Side-chain substitutions in a minibinder against a CesT family chaperone

The target was a CesT family type III secretion system chaperone from Alphaproteobacteria.

Target sequence: MFFDDLLARFGESLGMQDLCFDERDRCEFEFERLGHLQLEKKEDHLSVALSQTYDRFNPSMASKALAQSHFNSIFRYPVRAGLSKDERLVFFVQLDQSQADLSILEQVLDELSERFRQLAA

Starting binder sequence: KVLKVKIYLYNDDFYYFEIVNEEDVEEEELSQAAALFLKLAEKIKEVLENEEEEEEEEEIIELDEEPIETLAEMIQEALKNNKVVTIEFPV

Computed backbone of the complex, before any changes:
């Protein structure tokens, strides 16, 4: 319920009405520049994962992703790096109910986007 | 000092790493974890490219050419069963 209200407010900020989690407790977005966003409700946590395709022939990008996730973790919430089955790099944050509101969610999205921009530098 | 890493499979969608050391960790100390991350990325690629062939398990002679390769294979198998693996890297 709490995360349902948060998702609805997030949707309204994007100009979308009646956003809700699906039967798997997920909501997914495909952004032209940001990449694929997955929100998932798990009991008292909201999982926020942003992913982009990467060149599988450039292993240094995956190495940088791991290093930047830990060494550049000046963000208030831990950012984790992963790799999906679809060969996308993932930056991932989990927020508990006490941490999550619309402002924090937007800050998380900005930070995850910035992590991808730093990989390109 | 040892680097402590937890490796997770999230919803069969992606692997992710969690550095669980309480002390500060230097970038130099992440080199083995980064190598493992890259090797696991290769294993994911191989699985996806061989979906038609995954139904049969081959007789496996232990492959000892690279410690990191063998470790990655062990982690993949463990994650299929348990979803979380803890690895300690001496640094």
């Amino acid at each position: 319920m709490f995360f349902d209200d948060l998702l609805a407010r997030f949707g309204e900020s994007l100009g979308m009405q009646d956003l809700c989690f699906d039967e798997r407790d997920r909501c997914e977005f495909e952004f032209e520049r940001l990449g694929h966003l997955q929100l998932e409700k798990k009991e008292d946590h909201l999982s926020v994962a942003l992913s982009q395709t990467y060149d599988r022939f450039n292993p240094s990008m995956a190495s940088k992703a791991l290093a930047q996730s830990h060494f550049n973790s000046i963000f208030r919430y831990p950012v984790r790096a992963g790799l999906s089955k679809d060969e996308r790099l993932v930056f991932f944050v989990q927020l508990d109910q006490s941490q999550a509101d619309l402002s924090i969610l937007e800050q998380v999205l900005d930070e995850l986007s910035e992590r991808f921009r730093q990989l390109a530098a | 000092k040892v680097l402590k890493v937890k490796i997770y499979l999230y919803n069969d969608d992606f692997y992710y790493f969690e550095i669980v050391n309480e002390e500060d960790v230097e970038e130099e100390e992440l080199s083995q974890a980064a190598a493992l991350f890259l090797k696991l990325a290769e294993k994911i690629k191989e699985v996806l490219e061989n979906e038609e062939e995954e139904e049969e398990e081959e007789e496996i002679i232990e492959l000892d050419e690279e410690p990191i390769e063998t470790l990655a294979e062990m982690i993949q198998e463990a994650l299929k069963n348990n979803k979380v693996v803890t690895i300690e890297f001496p640094v």

All structures and binding outcomes below are computed predictions, with no experimental measurement behind them.

The first design placed methionine at the binder's Phe37 and leucine at Glu49, and was expected to bind about as well as the starting sequence, which remained the reference. In the binder's first helix, Phe37 had packed against the target's Ala62, Ala81, Gly82, Leu83 and Leu89. Methionine lost Ala81 and Leu89 but reached Leu66, suggesting that a flexible nonpolar chain could also serve this patch. Position 49 made no steady target contact.

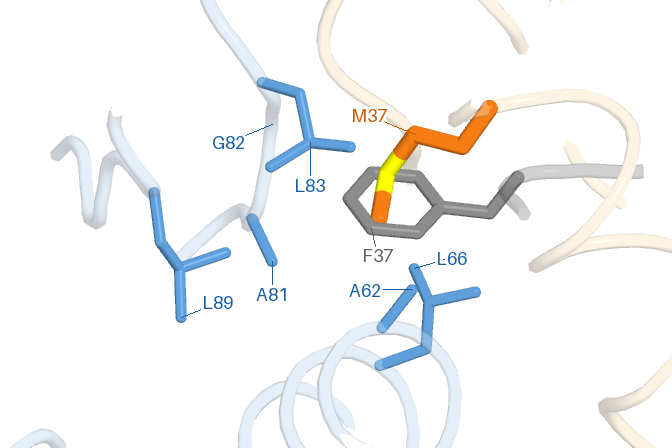
Methionine in place of Phe37 beside target Ala62, Leu66, Ala81, Gly82, Leu83 and Leu89, with the old side chain gray, the new orange and target residues blue. Each close-up shows one of several predicted models, with close polar atoms joined by dashes; the text counts only contacts that most of the models share.

With phenylalanine in place of Tyr15 and glutamate in place of Lys45, the binder was expected to bind more tightly, and this became the reference. Residue 15, in the second strand, kept its backbone hydrogen bond to the target's Leu83 and, without the hydroxyl, also packed against that leucine. Glu45 lay near the like-charged target Asp86, so the added packing was the likelier explanation, although the substitutions were not separated.

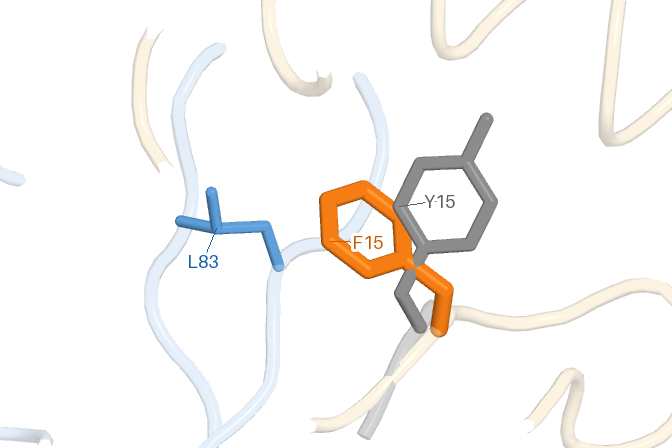
Phenylalanine in place of Tyr15, with target Leu83.

Alanine in place of Phe14, with aspartate in place of Glu18, was a predicted loss for binding. The ring had rested on the target's Ser84, Val90 and Phe92, whereas alanine reached only Ser84. Since Asp18 preserved the salt bridge to the target's Arg80, uncovering the hydrophobic surface was the more plausible cause.

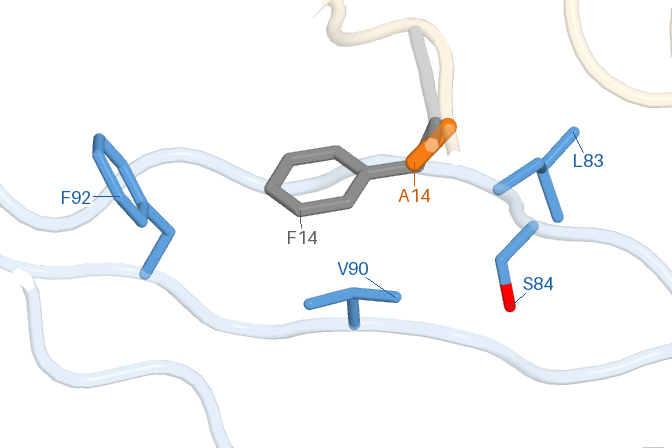
Alanine in place of Phe14, with target Leu83, Ser84, Val90 and Phe92.

Predicted binding strength with methionine in place of Phe17 was higher than for the reference, and the substitution was retained. Both residues packed against the target's Leu66 and made a backbone hydrogen bond to its Ala81. The gain belonged to this substitution alone, but the unchanged contacts did not explain it; the flexible chain may simply have fitted better.

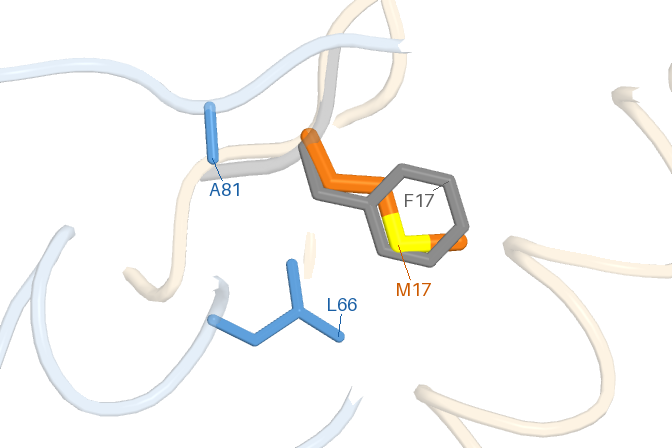
Methionine in place of Phe17, with target Leu66 and Ala81.

Glutamine in place of Asn21 and tyrosine in place of Phe37 were expected to weaken the complex greatly. Tyrosine formed hydrogen bonds to the target backbone at Ala81 and Gly82 but lost packing on Ala62, while the binder's Met17 lost its backbone bond to Ala81. The hydroxyl may therefore have competed with the pairing of the strands. Gln21 also gave up a loop hydrogen bond to the target's His70.

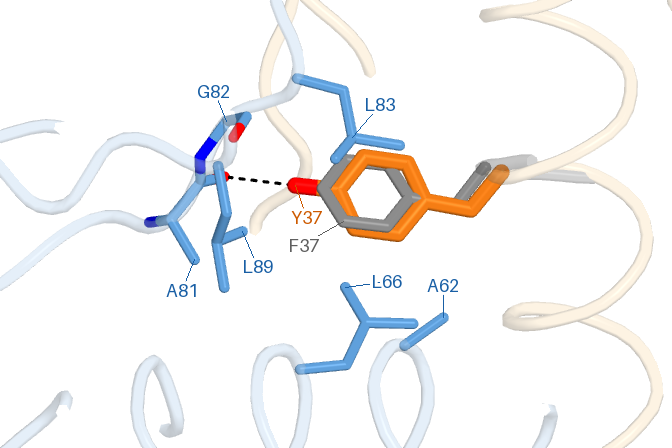
Tyrosine in place of Phe37, with target Ala62, Leu66, Ala81, Gly82, Leu83 and Leu89.

With glycine in place of both Ala34 and Ala41, the binder was expected to bind more tightly, giving a new reference. The alanines had packed against the target, Ala34 on Ala62 and Ser63, and Ala41 on Leu83; the glycines only grazed these residues. Meanwhile the binder's Leu30 gained packing on target Ser63, and its Phe37 on target Leu89. Glycine usually destabilizes a helix, but removing the methyl groups may have let larger neighbors settle against the target.

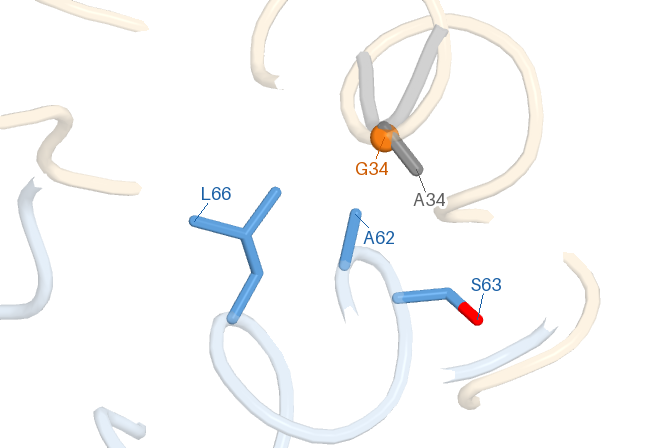
Glycine in place of Ala34, with target Ala62, Ser63 and Leu66.

Tryptophan in place of Glu18, together with asparagine in place of Phe37, was a large predicted loss. Tryptophan could not maintain the salt bridge to the target's Arg80, and the small, polar asparagine kept only faint contact with Leu66 and Leu83 in the target's hydrophobic patch. Either change could have been costly.

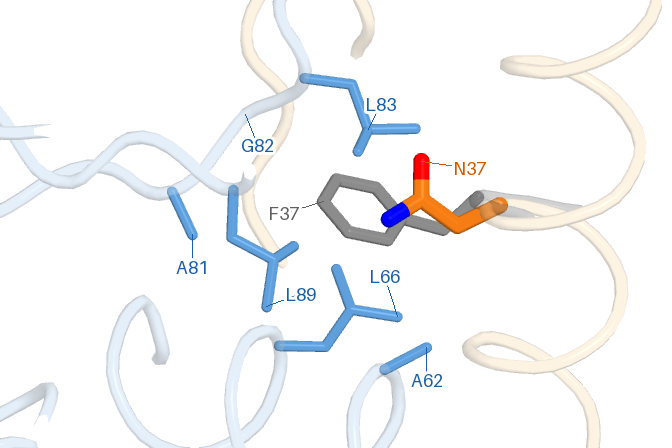
Asparagine in place of Phe37, with target Ala62, Leu66, Ala81, Gly82, Leu83 and Leu89.

Binding strength with glutamate in place of both Leu30 and Ala33 was computed to be far below that of the reference. Leu30 had packed on the target's Ser63, Leu66 and Ala67, and Ala33 had brushed Leu66. Neither glutamate held a steady contact, and the binder shifted on the target, probably because this largely nonpolar surface offered little to compensate for burying a charge.

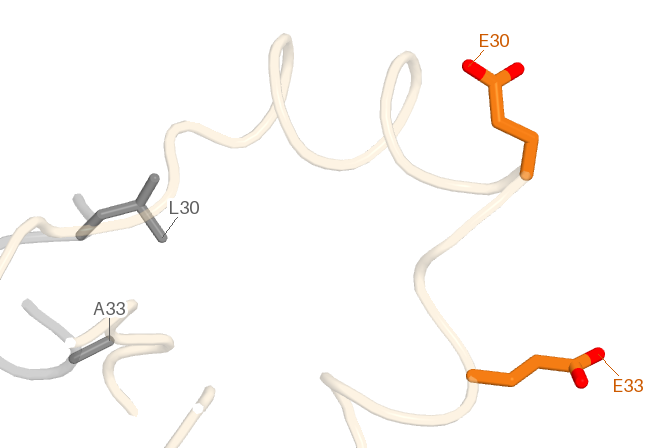
Glutamate in place of Leu30 and Ala33, with the old binder laid onto the new pose and no target residue near enough to draw.

Leucine in place of Ile44 and isoleucine in place of Val47 were expected to weaken the complex. Leu44 packed on the target's Ser84 and Lys85, which isoleucine had only skimmed, and position 47 stayed off the interface. Elsewhere, however, the binder's Asp12 lost its salt bridge to target Arg26, and its Glu27 left target Ser63 and Lys64. Closer local packing may have come at the expense of the overall fit.

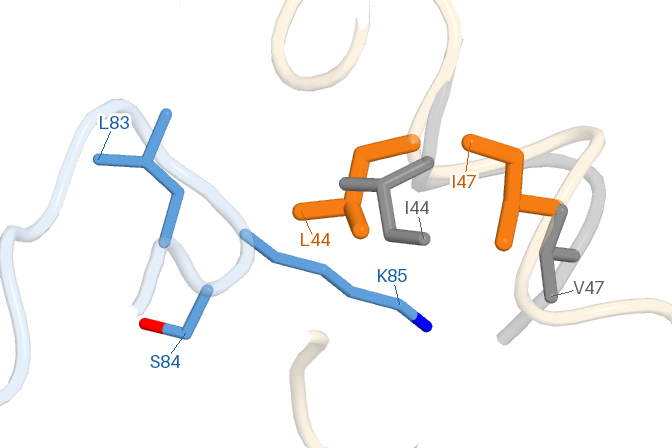
Leucine in place of Ile44 and isoleucine in place of Val47, with target Leu83, Ser84 and Lys85.

With proline in place of Asp24, the binder was expected to bind about as tightly as the reference, which was kept. This loop position made only glancing contact with the target's His70 before and after, so its charge and flexibility apparently mattered little.

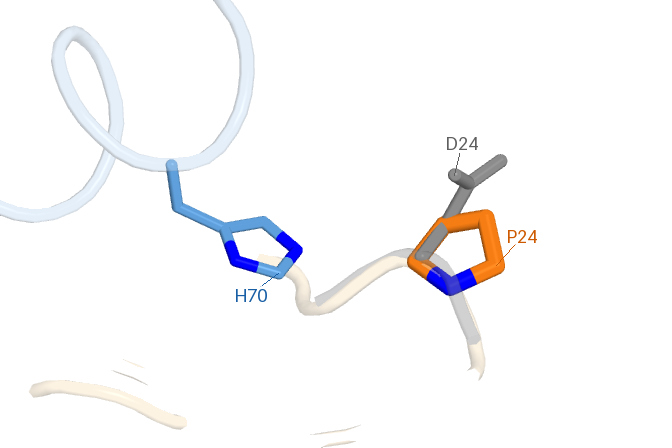
Proline in place of Asp24, with target His70.

Phenylalanine in place of Asn21, with glutamine in place of Glu27, amounted to a predicted loss. The new ring packed on the target's His70, but Gln27, in the first helix, lost the contacts that glutamate had made with target Ser63 and Lys64. Removing a negative charge near that lysine may have outweighed the added packing.

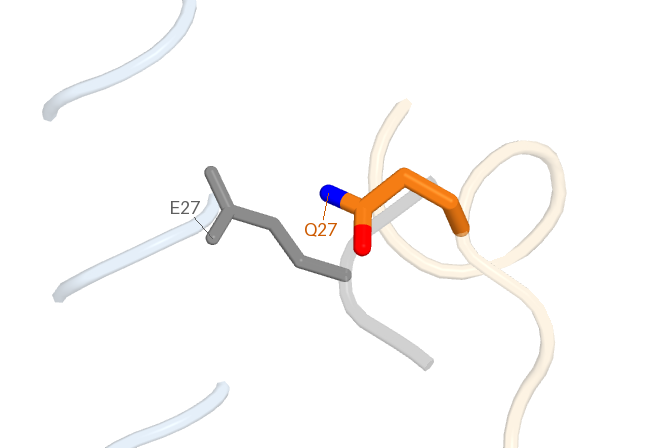
Glutamine in place of Glu27, with the old binder laid onto the new pose and no target residue near enough to draw.

Predicted binding with tyrosine in place of Phe15 and alanine in place of Gly41, both reversions to the starting sequence, was far weaker than for the reference. Ala41 regained packing on the target's Leu83, while Tyr15 lost it and kept only the backbone bond. The binder's Asp12 also lost its salt bridge to target Arg26. Leu83 seemed better served by a nonpolar ring with room beside it, although neither reversion was examined alone.

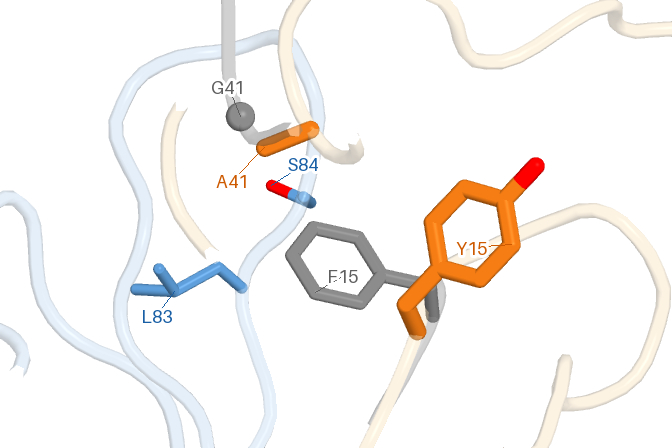
Tyrosine in place of Phe15 and alanine in place of Gly41, with target Leu83 and Ser84.

Asparagine in place of Asp13 and methionine in place of Phe15 were expected to weaken the complex. In the loop, Asn13 removed a repulsion with the target's Glu40, but traded a salt bridge to Arg26 for hydrogen bonds to Arg26, Gln38 and Glu40. Met15 kept both the backbone bond and the packing with target Leu83. The loss could have reflected the missing charge, the missing ring or both.

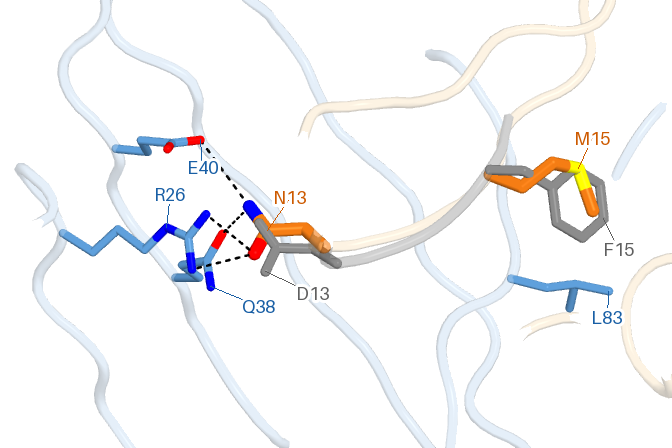
Asparagine in place of Asp13 and methionine in place of Phe15, with target Arg26, Gln38, Glu40 and Leu83.

With lysine in place of Glu22 and leucine in place of Ile44, the binder was expected to bind less tightly. Position 22 had no steady target contact, and this time Leu44 only grazed the target's Leu83. The binder's Asp12 and Glu27 lost the same contacts as in the earlier Leu44 design, which pointed to the shared leucine.

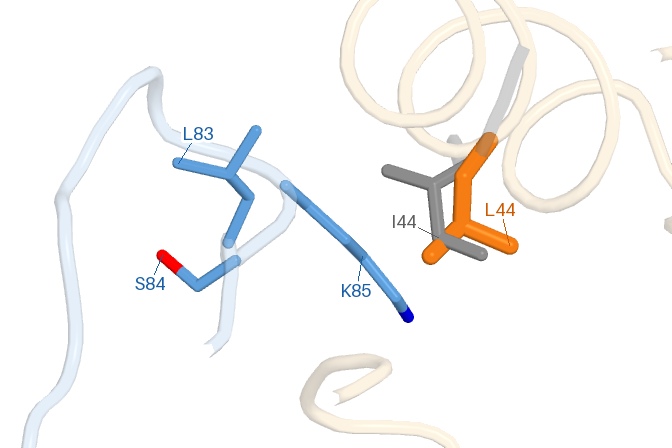
Leucine in place of Ile44, with target Leu83, Ser84 and Lys85.

Glutamine in place of Ala33, with isoleucine in place of Glu52, was a predicted gain and became the reference. Gln33 brushed the target's Leu66 as alanine had, and position 52 made no steady contact, so neither site explained the result. Farther away, the binder's Tyr10 exchanged its contacts with target Glu40 for hydrogen bonds to Lys42 and Gln94, but a similar rearrangement had also accompanied predicted losses.

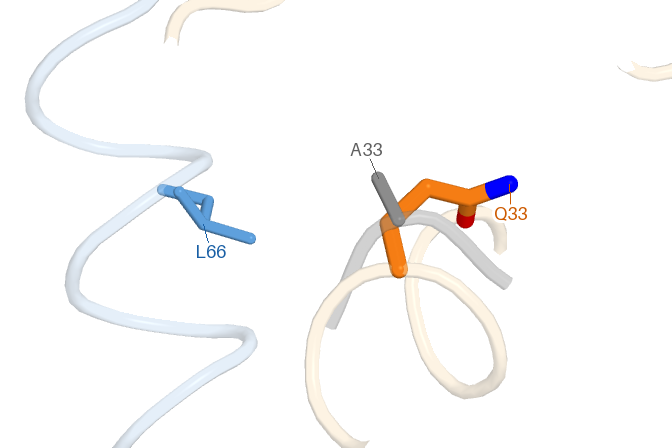
Glutamine in place of Ala33, with target Leu66.

Computed binding strength with glutamate in place of Asp12 and aspartate in place of Glu73 was lower than for the reference. Asp12 had combined a salt bridge to the target's Arg26 with a backbone hydrogen bond to its Lys85. The longer glutamate reached both Arg24 and Arg26 but gave up that bond. Position 73, in the second helix, stayed off the interface.

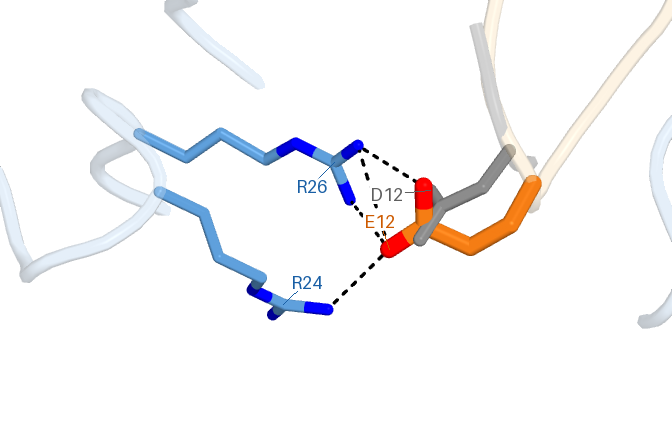
Glutamate in place of Asp12, with target Arg24 and Arg26.

Glutamate in place of Asp12, paired with leucine in place of Ile44, was expected to weaken the complex greatly. Glu12 again bridged the target's arginines at the cost of the bond to Lys85, while Leu44 packed on target Ser84 and Lys85 and the binder's Glu45 lost its packing on that lysine. The size of the loss suggested that two unfavorable changes had compounded.

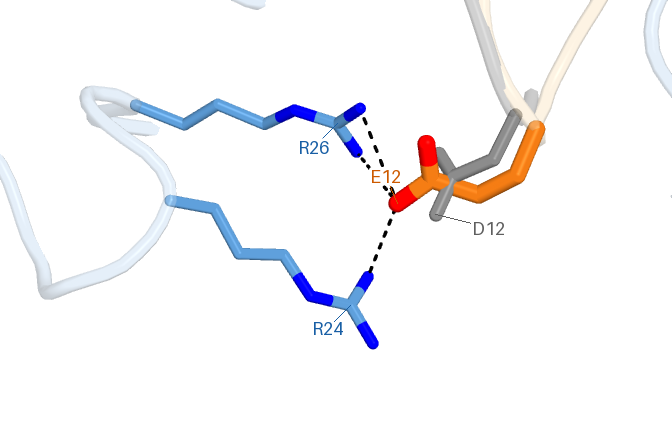
Glutamate in place of Asp12, shown with Arg24 and Arg26 of the target.

With glutamate in place of Asp12 and aspartate in place of Pro67, the binder was expected to bind less tightly. Loop position 67 had no steady target contact, and Glu12 made the same exchange as before. Its recurrence with different partners implied that the additional salt bridge, probably exposed to water, did not repay the lost backbone bond.

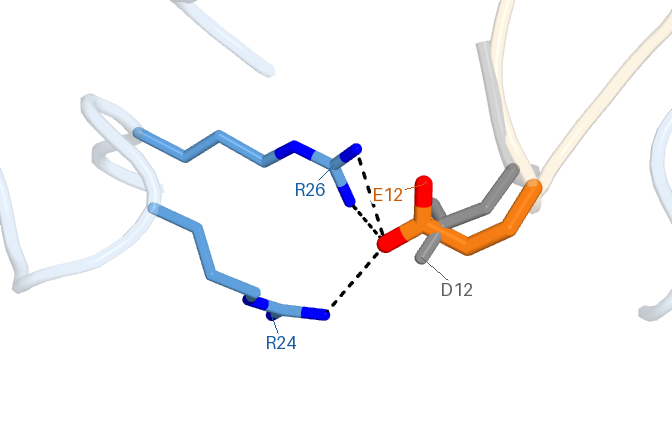
Glutamate in place of Asp12, alongside the target's Arg24 and Arg26.

Isoleucine in place of Leu30, with phenylalanine in place of Glu45, was a large predicted loss. Ile30 kept packing on the target's Leu66 and Ala67 and added His70 and Phe71, but lost a backbone hydrogen bond to Ser63; the binder's Glu27 also left target Ser63 and Lys64. Branching nearer the backbone may have displaced this part of the helix. Phe45 still packed on the target's Lys85 but offered it no complementary charge.

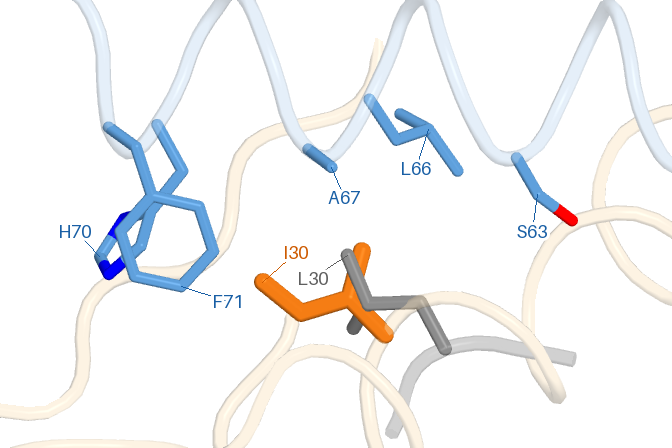
Isoleucine in place of Leu30, with target Ser63, Leu66, Ala67, His70 and Phe71.

The best design overall carried Phe15, Met17, Gln33, Gly34, Gly41, Glu45 and Ile52. It was predicted to bind far better than the starting sequence, with a confidently modelled interface.

Final binder sequence: KVLKVKIYLYNDDFFYMEIVNEEDVEEEELSQQGALFLKLGEKIEEVLENEIEEEEEEEIIELDEEPIETLAEMIQEALKNNKVVTIEFPV

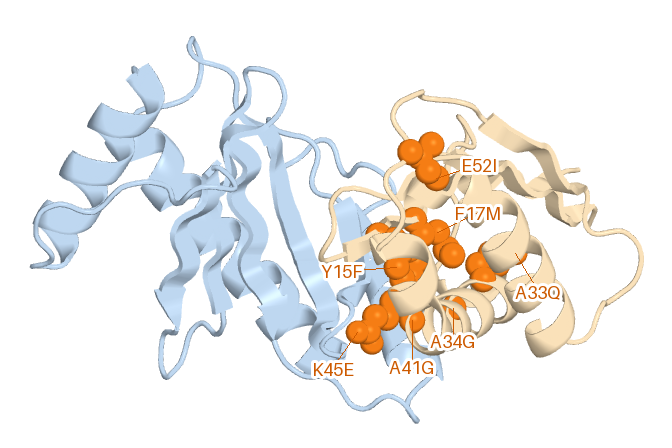
The whole final complex, with the target pale blue, the binder pale orange and side chains that differ from the start as orange spheres.

Taken together, the predictions favored a binder strand paired with the target backbone at Ala81 and Leu83 and lined with nonpolar side chains: Phe14 over target Val90 and Phe92, Phe15 against Leu83, and Met17 against Leu66. Along the binder's helix they favored leucine at 30, glycine at 34 and 41, and a large nonpolar residue at 37, either phenylalanine or methionine. Around this core, the binder's Tyr10 packed on target Phe92 and hydrogen-bonded to Ser47 and Gln94, while the acidic Asp12, Glu18, Glu27 and Glu45 met target Arg26, Arg80, Lys64 and Lys85, respectively.

The predictions argued against polar groups at binder positions 15 and 37, charge or isoleucine at 30, a small residue at 14, glutamate at 12 and leucine at 44, although each was judged alongside another substitution. Additional contacts were repeatedly a poor exchange when they cost a backbone hydrogen bond or an established salt bridge.